# Designing a minibinder for a Spirochaeta thermophila response regulator

The target is a response regulator receiver protein from Spirochaeta thermophila.

Target sequence: MRVLVVEDEFLSREKLSAFFSRYGAVDSAPSGQKARVLFERAIEEGLPYDCISVDLHLPDEDGLSLLASFIRREQEIGGGWFSKKLVISGDTQRNVVESAVRTGCDAYIAKPIRFKVLEERMRLIFR

Starting binder sequence: MSEEEERRAIERFARELKADRGEDPSEITEEEVEKVKEQLRLIRKVLNGDDSEEILDEADNVFD

Predicted starting complex, target first:
Amino acid sequence: MRVLVVEDEFLSREKLSAFFSRYGAVDSAPSGQKARVLFERAIEEGLPYDCISVDLHLPDEDGLSLLASFIRREQEIGGGWFSKKLVISGDTQRNVVESAVRTGCDAYIAKPIRFKVLEERMRLIFR
Amino acid sequence: MSEEEERRAIERFARELKADRGEDPSEITEEEVEKVKEQLRLIRKVLNGDDSEEILDEADNVFD
């Protein structure tokens, strides 16, 4: 399994990377711009990410916009391949959660990040 | 990441915790810094393959 973690906050990025390293190879990006470079590079290599974790609040762009662009790109490639998408956020307002689900996330996970919650979500989305 | 960048990230995270508690974030205690360091040590243990249920649970509860 290949995982991309998009998170600008150091401790959160380390915690997510440590968690996902139990599932496979992990790349991390501190910004949307870096995430886009890694995403396209993985496609060019023929080894696209199986799972992408995106924080909604990134320093350079809205995380939902980033997620939407990945979904659009996967649709353009075709072949029925789609990575699983987790949204990580400190925002628990209903309209924000609904927007993330409408955009196409497979799980919405509230901060503070907990390994047990992440583990349960991975079981559900990777049955 | 350099040691300086890591220390600044540790201090920034400690300030956010104080603000969440309604405390003055301009004064960071040594106890608060040590809790963040402990969280980081546990996270790094998991990264290095020491991911027993006890370690995962301990990492989740450092700030409880």

Every structure and binding effect described here is a computed prediction, not a laboratory measurement.

## Trial 1: L47I

Q: The starting binder, our first baseline, has no reliable placement on the target, so L47 in its second helix has no assignable contacts. What does L47I do?

A: The substitution is predicted to be damaging. The placement remains uncertain, so contacts cannot explain why.

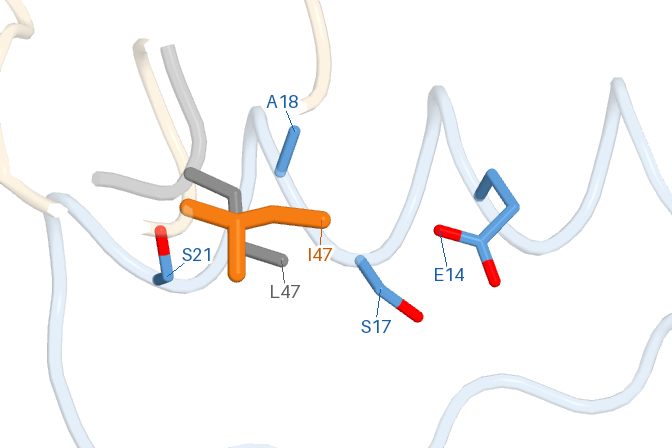
L47I with target E14, S17, A18 and S21, showing the old side chain in gray, the new one in orange and target residues in blue. Here and below, any dashes link polar atoms that lie close in one sampled model; the text goes by what most predictions agree on, which may be fewer bonds.

## Trial 2: Q39F, D51N and D60R

Q: Binder Q39 in helix 2, D51 in a loop and D60 in helix 3 also lack defined partners. How do Q39F, D51N and D60R fare together?

A: They are predicted to be damaging. No clear binding arrangement emerges, and their individual effects cannot be separated.

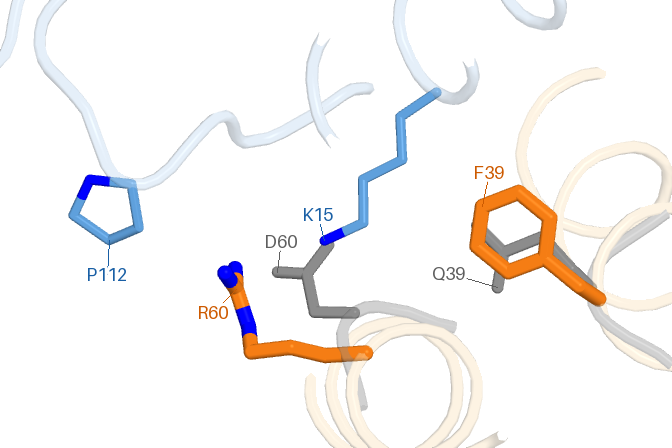
D60R and Q39F with target K15 and P112, the old binder overlaid on the new pose.

## Trial 3: F13Y

Q: F13, in the binder's first helix, has no established contacts. What happens when F13Y adds a hydroxyl to its ring?

A: This is predicted to be advantageous, and F13Y enters the baseline. The binder now takes a defined position, with Y13 against target E9 and L11. Tyrosine plausibly suits this mixed surface, offering a ring to the leucine and a polar tip to the glutamate's surroundings.

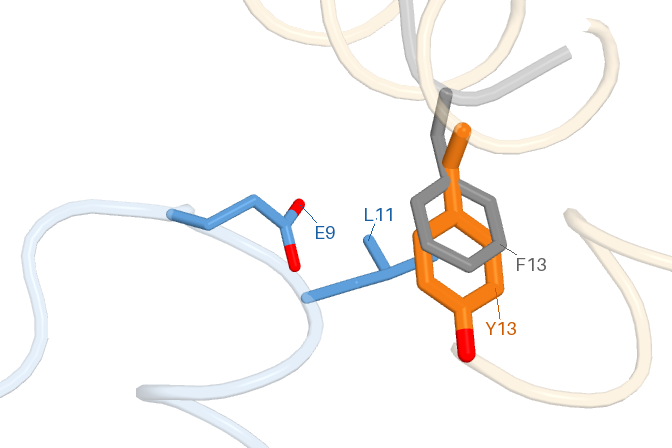
F13Y with target E9 and L11.

## Trial 4: V46I

Q: In the new baseline, V46 in helix 2 rests against target A18 and R22. What comes of adding a carbon with V46I?

A: Here the substitution is predicted to be damaging. The binder loses its defined placement, perhaps because the extra bulk fits poorly in this version of the interface.

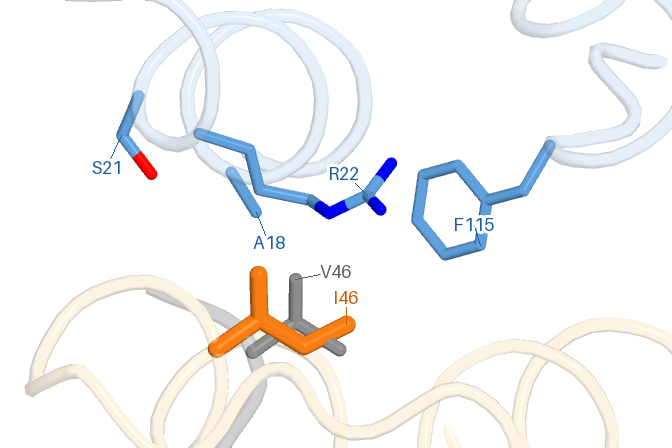
V46I beside target A18, S21, R22 and F115.

## Trial 5: V46M, D51Q and A59Y

Q: Binder V46 touches target A18 and R22, D51 forms a salt bridge with that arginine, and A59 in helix 3 meets target F115. What about V46M, D51Q and A59Y?

A: The trio is predicted to be severely damaging, leaving no dependable pose. Losing the charge pair or crowding the interface with larger side chains could each contribute.

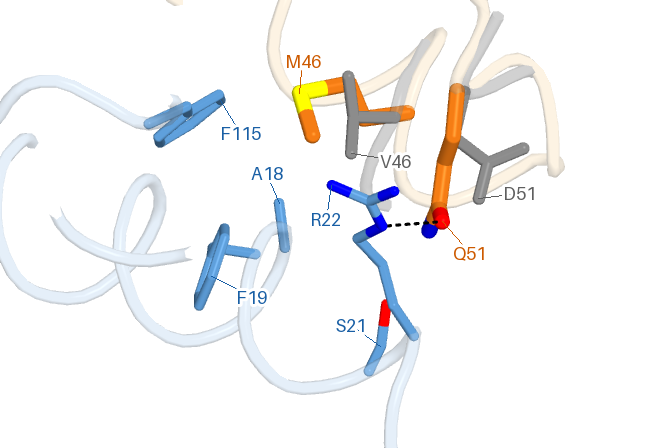
V46M and D51Q with target A18, F19, S21, R22 and F115.

## Trial 6: V46M, D60L and N61A

Q: Binder D60 pairs with target K15, lies against R114 and F115, and makes backbone-mediated hydrogen bonds with R114, F115 and K116. Its neighbor N61 grazes target R114, while V46 contacts target A18 and R22. How does the binder take V46M, D60L and N61A?

A: The combination is predicted to be damaging, and the placement becomes uncertain. Leucine cannot reproduce aspartate's polar side-chain contacts, a plausible cost, although this trial does not isolate it.

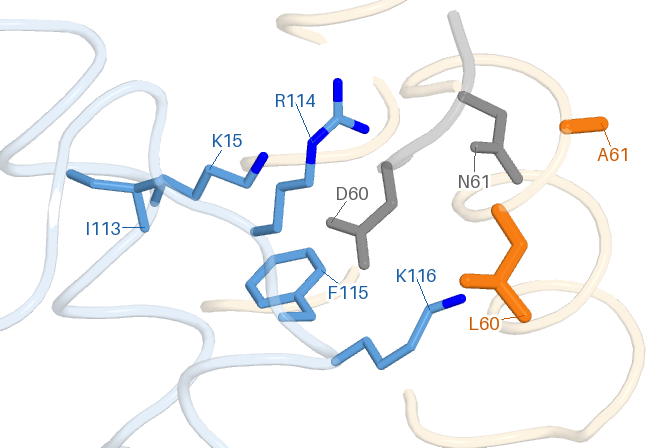
D60L and N61A overlaid on the earlier pose, with target K15, I113, R114, F115 and K116.

## Trial 7: E6V, A9T and E53L

Q: In binder helix 1, E6 has no consistent partner and A9 touches target F10. E53 in helix 3 sits near the similarly charged target E119. What follows from E6V, A9T and E53L?

A: Together they are predicted to be strongly damaging. No reliable arrangement survives, despite the removal of a possible repulsion. Threonine might crowd target F10, or the lost glutamates might support the binder's helices.

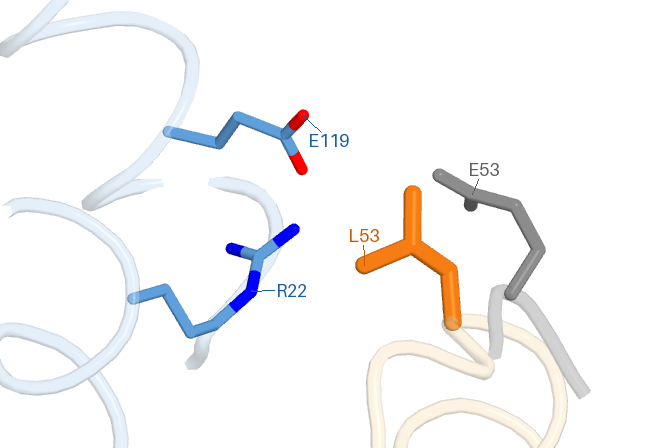
E53L overlaid on the earlier pose, with target R22 and E119.

## Trial 8: L56N

Q: L56 in binder helix 3 leans on target F115. What is the effect of L56N?

A: It is predicted to be severely damaging. The binder no longer settles in a clear position, probably because a small polar amide is a poor replacement for leucine against an aromatic ring.

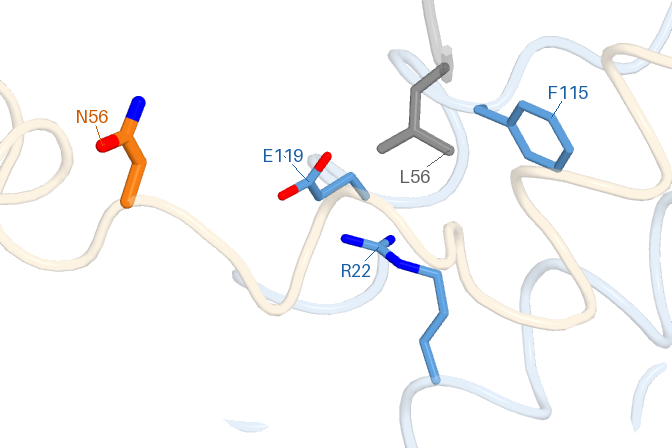
L56N overlaid on the earlier pose, with target R22, F115 and E119.

## Trial 9: L47V

Q: Binder L47 covers target A18 in the baseline. How does shortening it with L47V work out?

A: Though chemically conservative, the substitution is predicted to be strongly damaging, with no trustworthy pose. Valine has less reach and branches next to the backbone, which may weaken both the packing and the helix.

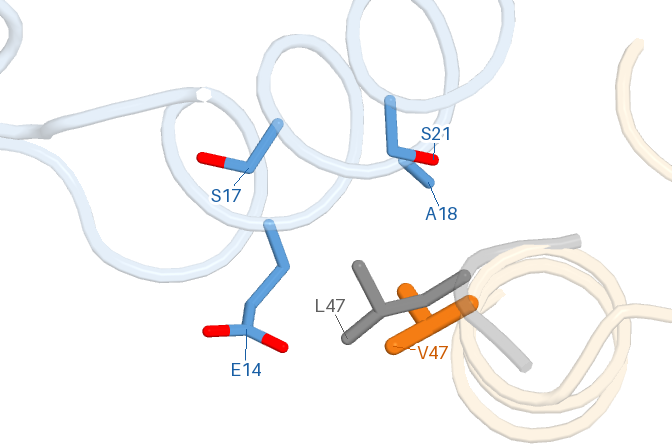
L47V with target E14, S17, A18 and S21.

## Trial 10: L47Q

Q: What if L47Q puts a longer, polar side chain at that same contact with target A18?

A: This is predicted to be damaging, and the contacts become unclear. With isoleucine, valine and glutamine all falling short, the position seems to favor both leucine's shape and its nonpolar character.

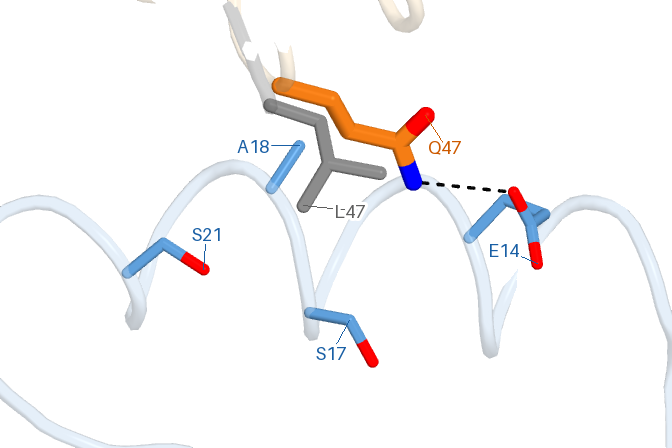
L47Q with target E14, S17, A18 and S21.

## Trial 11: D60E

Q: Binder D60 bridges to target K15 and hydrogen-bonds along target R114 to K116. What does D60E, which keeps the charge, do?

A: The longer acid is predicted to be damaging. The pose loses definition, suggesting that charge alone is insufficient. An extra methylene could move the carboxylate out of line with the target backbone.

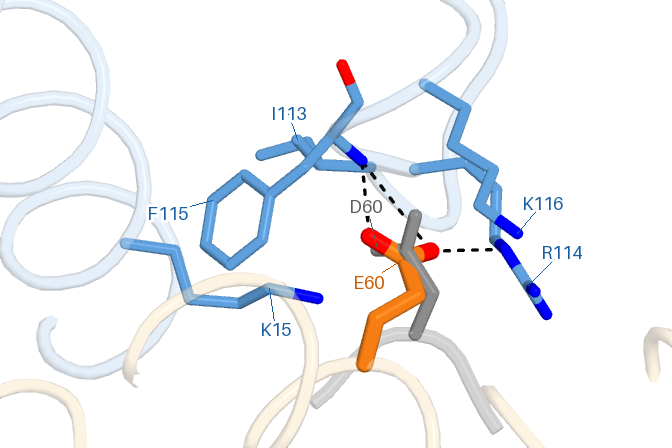
D60E beside target K15, I113, R114, F115 and K116.

## Trial 12: L56Q

Q: Returning to binder L56 and its contact with target F115, how does L56Q fare?

A: Glutamine is predicted to be severely damaging, again without a settled placement. Extra length does not rescue an amide here, which points to lost hydrophobic packing.

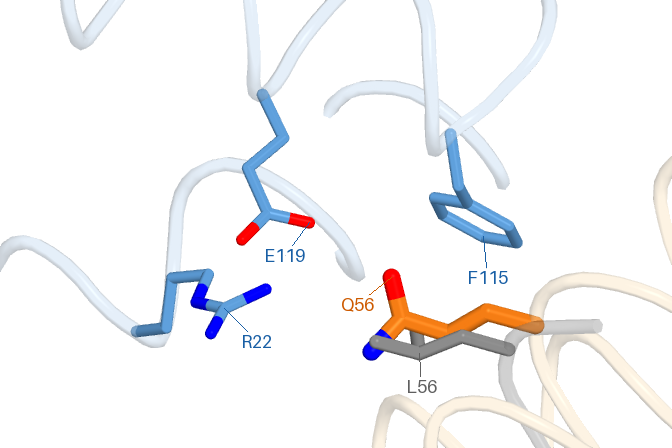
L56Q with target R22, F115 and E119.

## Trial 13: L56T

Q: Threonine carries both a methyl and a hydroxyl. What happens when L56T replaces the leucine facing target F115?

A: The substitution is predicted to be damaging, though less so than either amide. The pose is uncertain, but the methyl may preserve a little of leucine's nonpolar character.

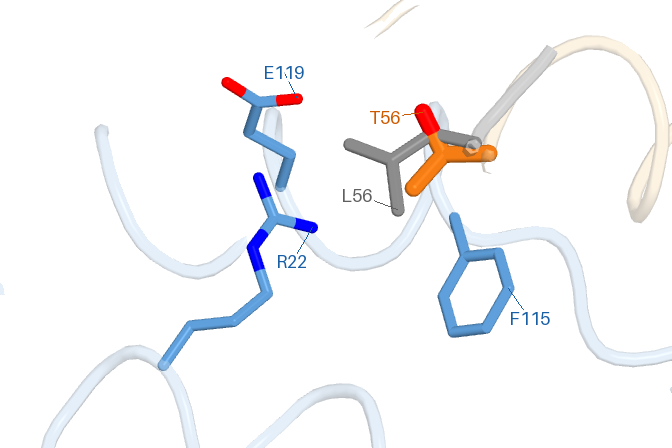
L56T with target R22, F115 and E119.

## Trial 14: R44N

Q: R44 in binder helix 2 makes only glancing contact with target F10 and E14. What does R44N change?

A: It is predicted to be strongly damaging, and the binder has no clear placement. Such light contacts do not explain the loss. Asparagine's low preference for helices may matter.

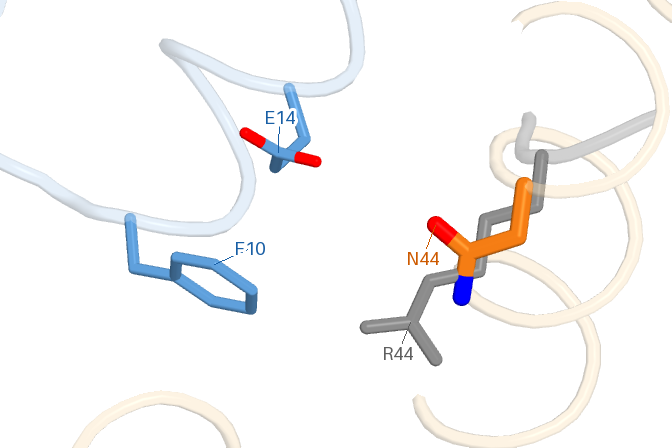
R44N with target F10 and E14.

## Trial 15: I43N

Q: I43, also in binder helix 2, lies against target E14 and K15. How does I43N suit these charged neighbors?

A: The substitution is predicted to be damaging, leaving the arrangement unresolved. Glutamate and lysine have hydrocarbon stems beneath their charged tips, and isoleucine probably covers these better than asparagine can.

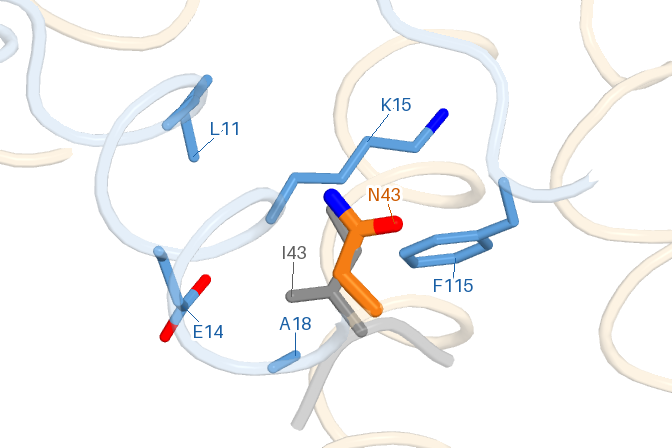
I43N among target L11, E14, K15, A18 and F115.

## Trial 16: A59V

Q: The baseline still carries only F13Y, and its A59 touches target F115. What comes of enlarging that residue with A59V?

A: Valine is predicted to be advantageous and joins the baseline. V59 keeps the contact with target F115, perhaps filling the space more snugly. Elsewhere, binder R12 gains a salt bridge to target D8, binder L47 reaches target S17, and binder L56 meets target R22.

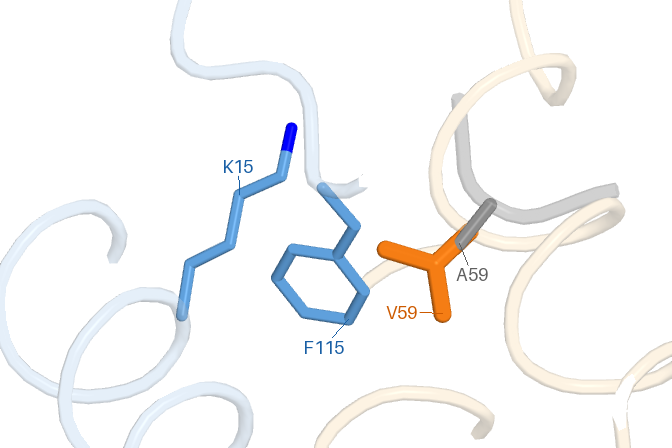
A59V with target K15 and F115.

## Trial 17: D20Y

Q: D20 in binder helix 1 just brushes the target loop residues K111 and P112. What does D20Y do there?

A: The substitution is predicted to be advantageous and is carried forward. Y20 lies against target G90, K111 and P112, where a broad ring likely covers more surface than aspartate does. Two packing contacts drop away: binder V36 with target L11, and binder D51 with target R22.

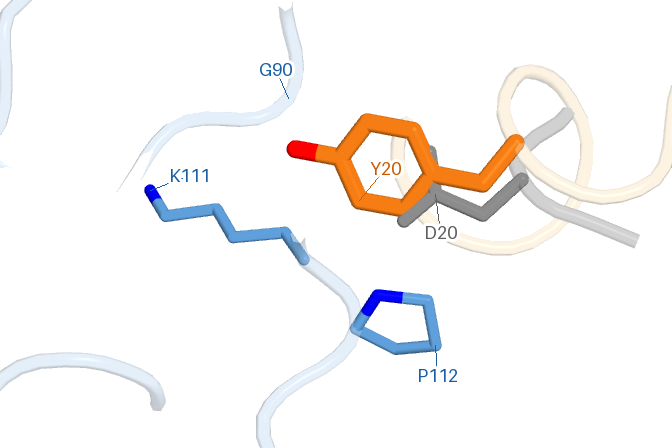
D20Y with target G90, K111 and P112.

## Trial 18: V59F

Q: Binder V59 sits against target F115. What happens when V59F offers that ring an aromatic partner?

A: Phenylalanine is predicted to be severely damaging. The defined pose disappears, suggesting room for valine but not for a ring. That also fits trial 5, where tyrosine here comes with other substitutions.

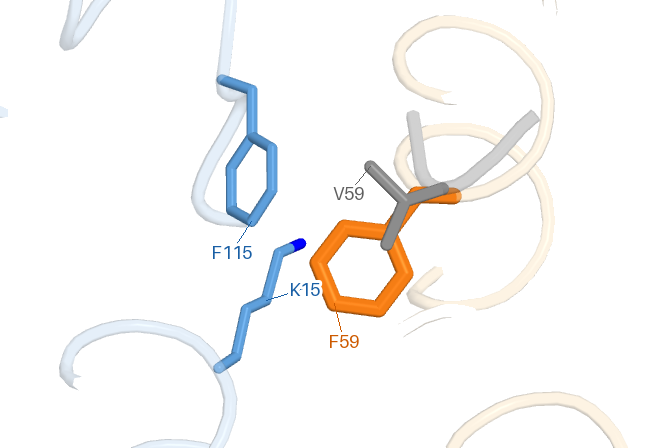
V59F with target K15 and F115.

## Trial 19: V46I, V62I and F63D

Q: Binder V46 contacts target A18 and R22, while V62 and F63 in helix 3 have no lasting target partners. How do V46I, V62I and F63D perform together?

A: The set is predicted to be advantageous, and all three enter the baseline. I46 touches target A18 and F115, I62 still lacks a steady contact, and D63 forms a salt bridge with target K15.

Binder Q39 also gains a hydrogen bond to target K15, and binder V36 returns to target L11. Binder D51 regains its packing against target R22 but loses their salt bridge. The new charge pair at D63 may help explain why V46I, damaging alone in an earlier baseline, is accommodated here, but no single substitution can take the credit.

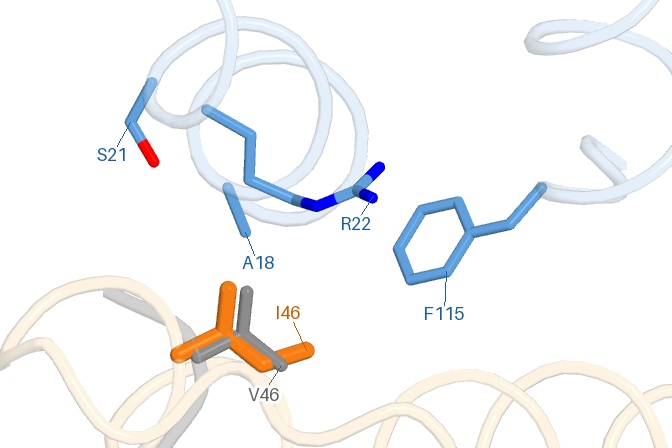
V46I with target A18, S21, R22 and F115.

## What this target wants from a binder

The best design comes from trial 19 and carries F13Y, D20Y, V46I, A59V, V62I and F63D. It is predicted to be far better than the start, with a confidently modelled interface.

Final binder sequence: MSEEEERRAIERYARELKAYRGEDPSEITEEEVEKVKEQLRLIRKILNGDDSEEILDEVDNIDD

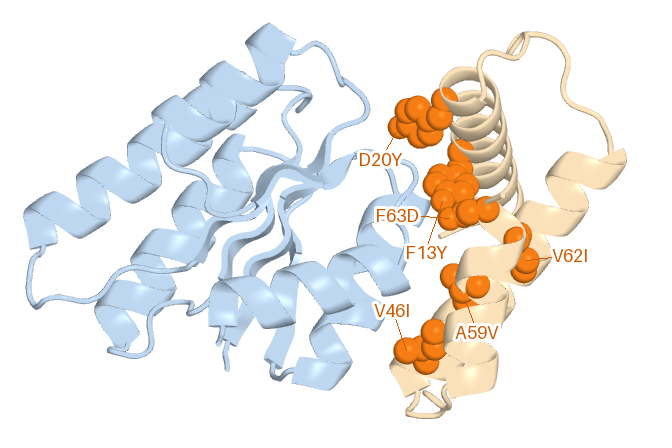
The final complex, with the target in pale blue, the binder in pale orange and side chains that differ from the start as orange spheres.

The predictions favor two tyrosines on binder helix 1: Y13 against target E9 and L11, and Y20 over target G90, K111 and P112. Along helix 2 they favor nonpolar packing, with I43 against target E14 and K15, and leucine at position 47 over target S17 and A18.

Target F115 gathers a hydrophobic cluster of binder I46, L56 and V59, although isoleucine at 46 is favored only in combination. Beside it, the preferred residue at binder position 60 is aspartate, which hydrogen-bonds to the backbone of target F115 and K116. In the final model, binder D60 and D64 pair with target R114, binder D63 with target K15, and binder R12 with target D8.

The predictions argue against the polar replacements tried at binder positions 43, 47 and 56, branching next to the backbone at 47, an aromatic ring at 59 and a longer acid at 60. They also favor keeping binder R44 over asparagine, a reminder that a residue can matter even when it hardly meets the target.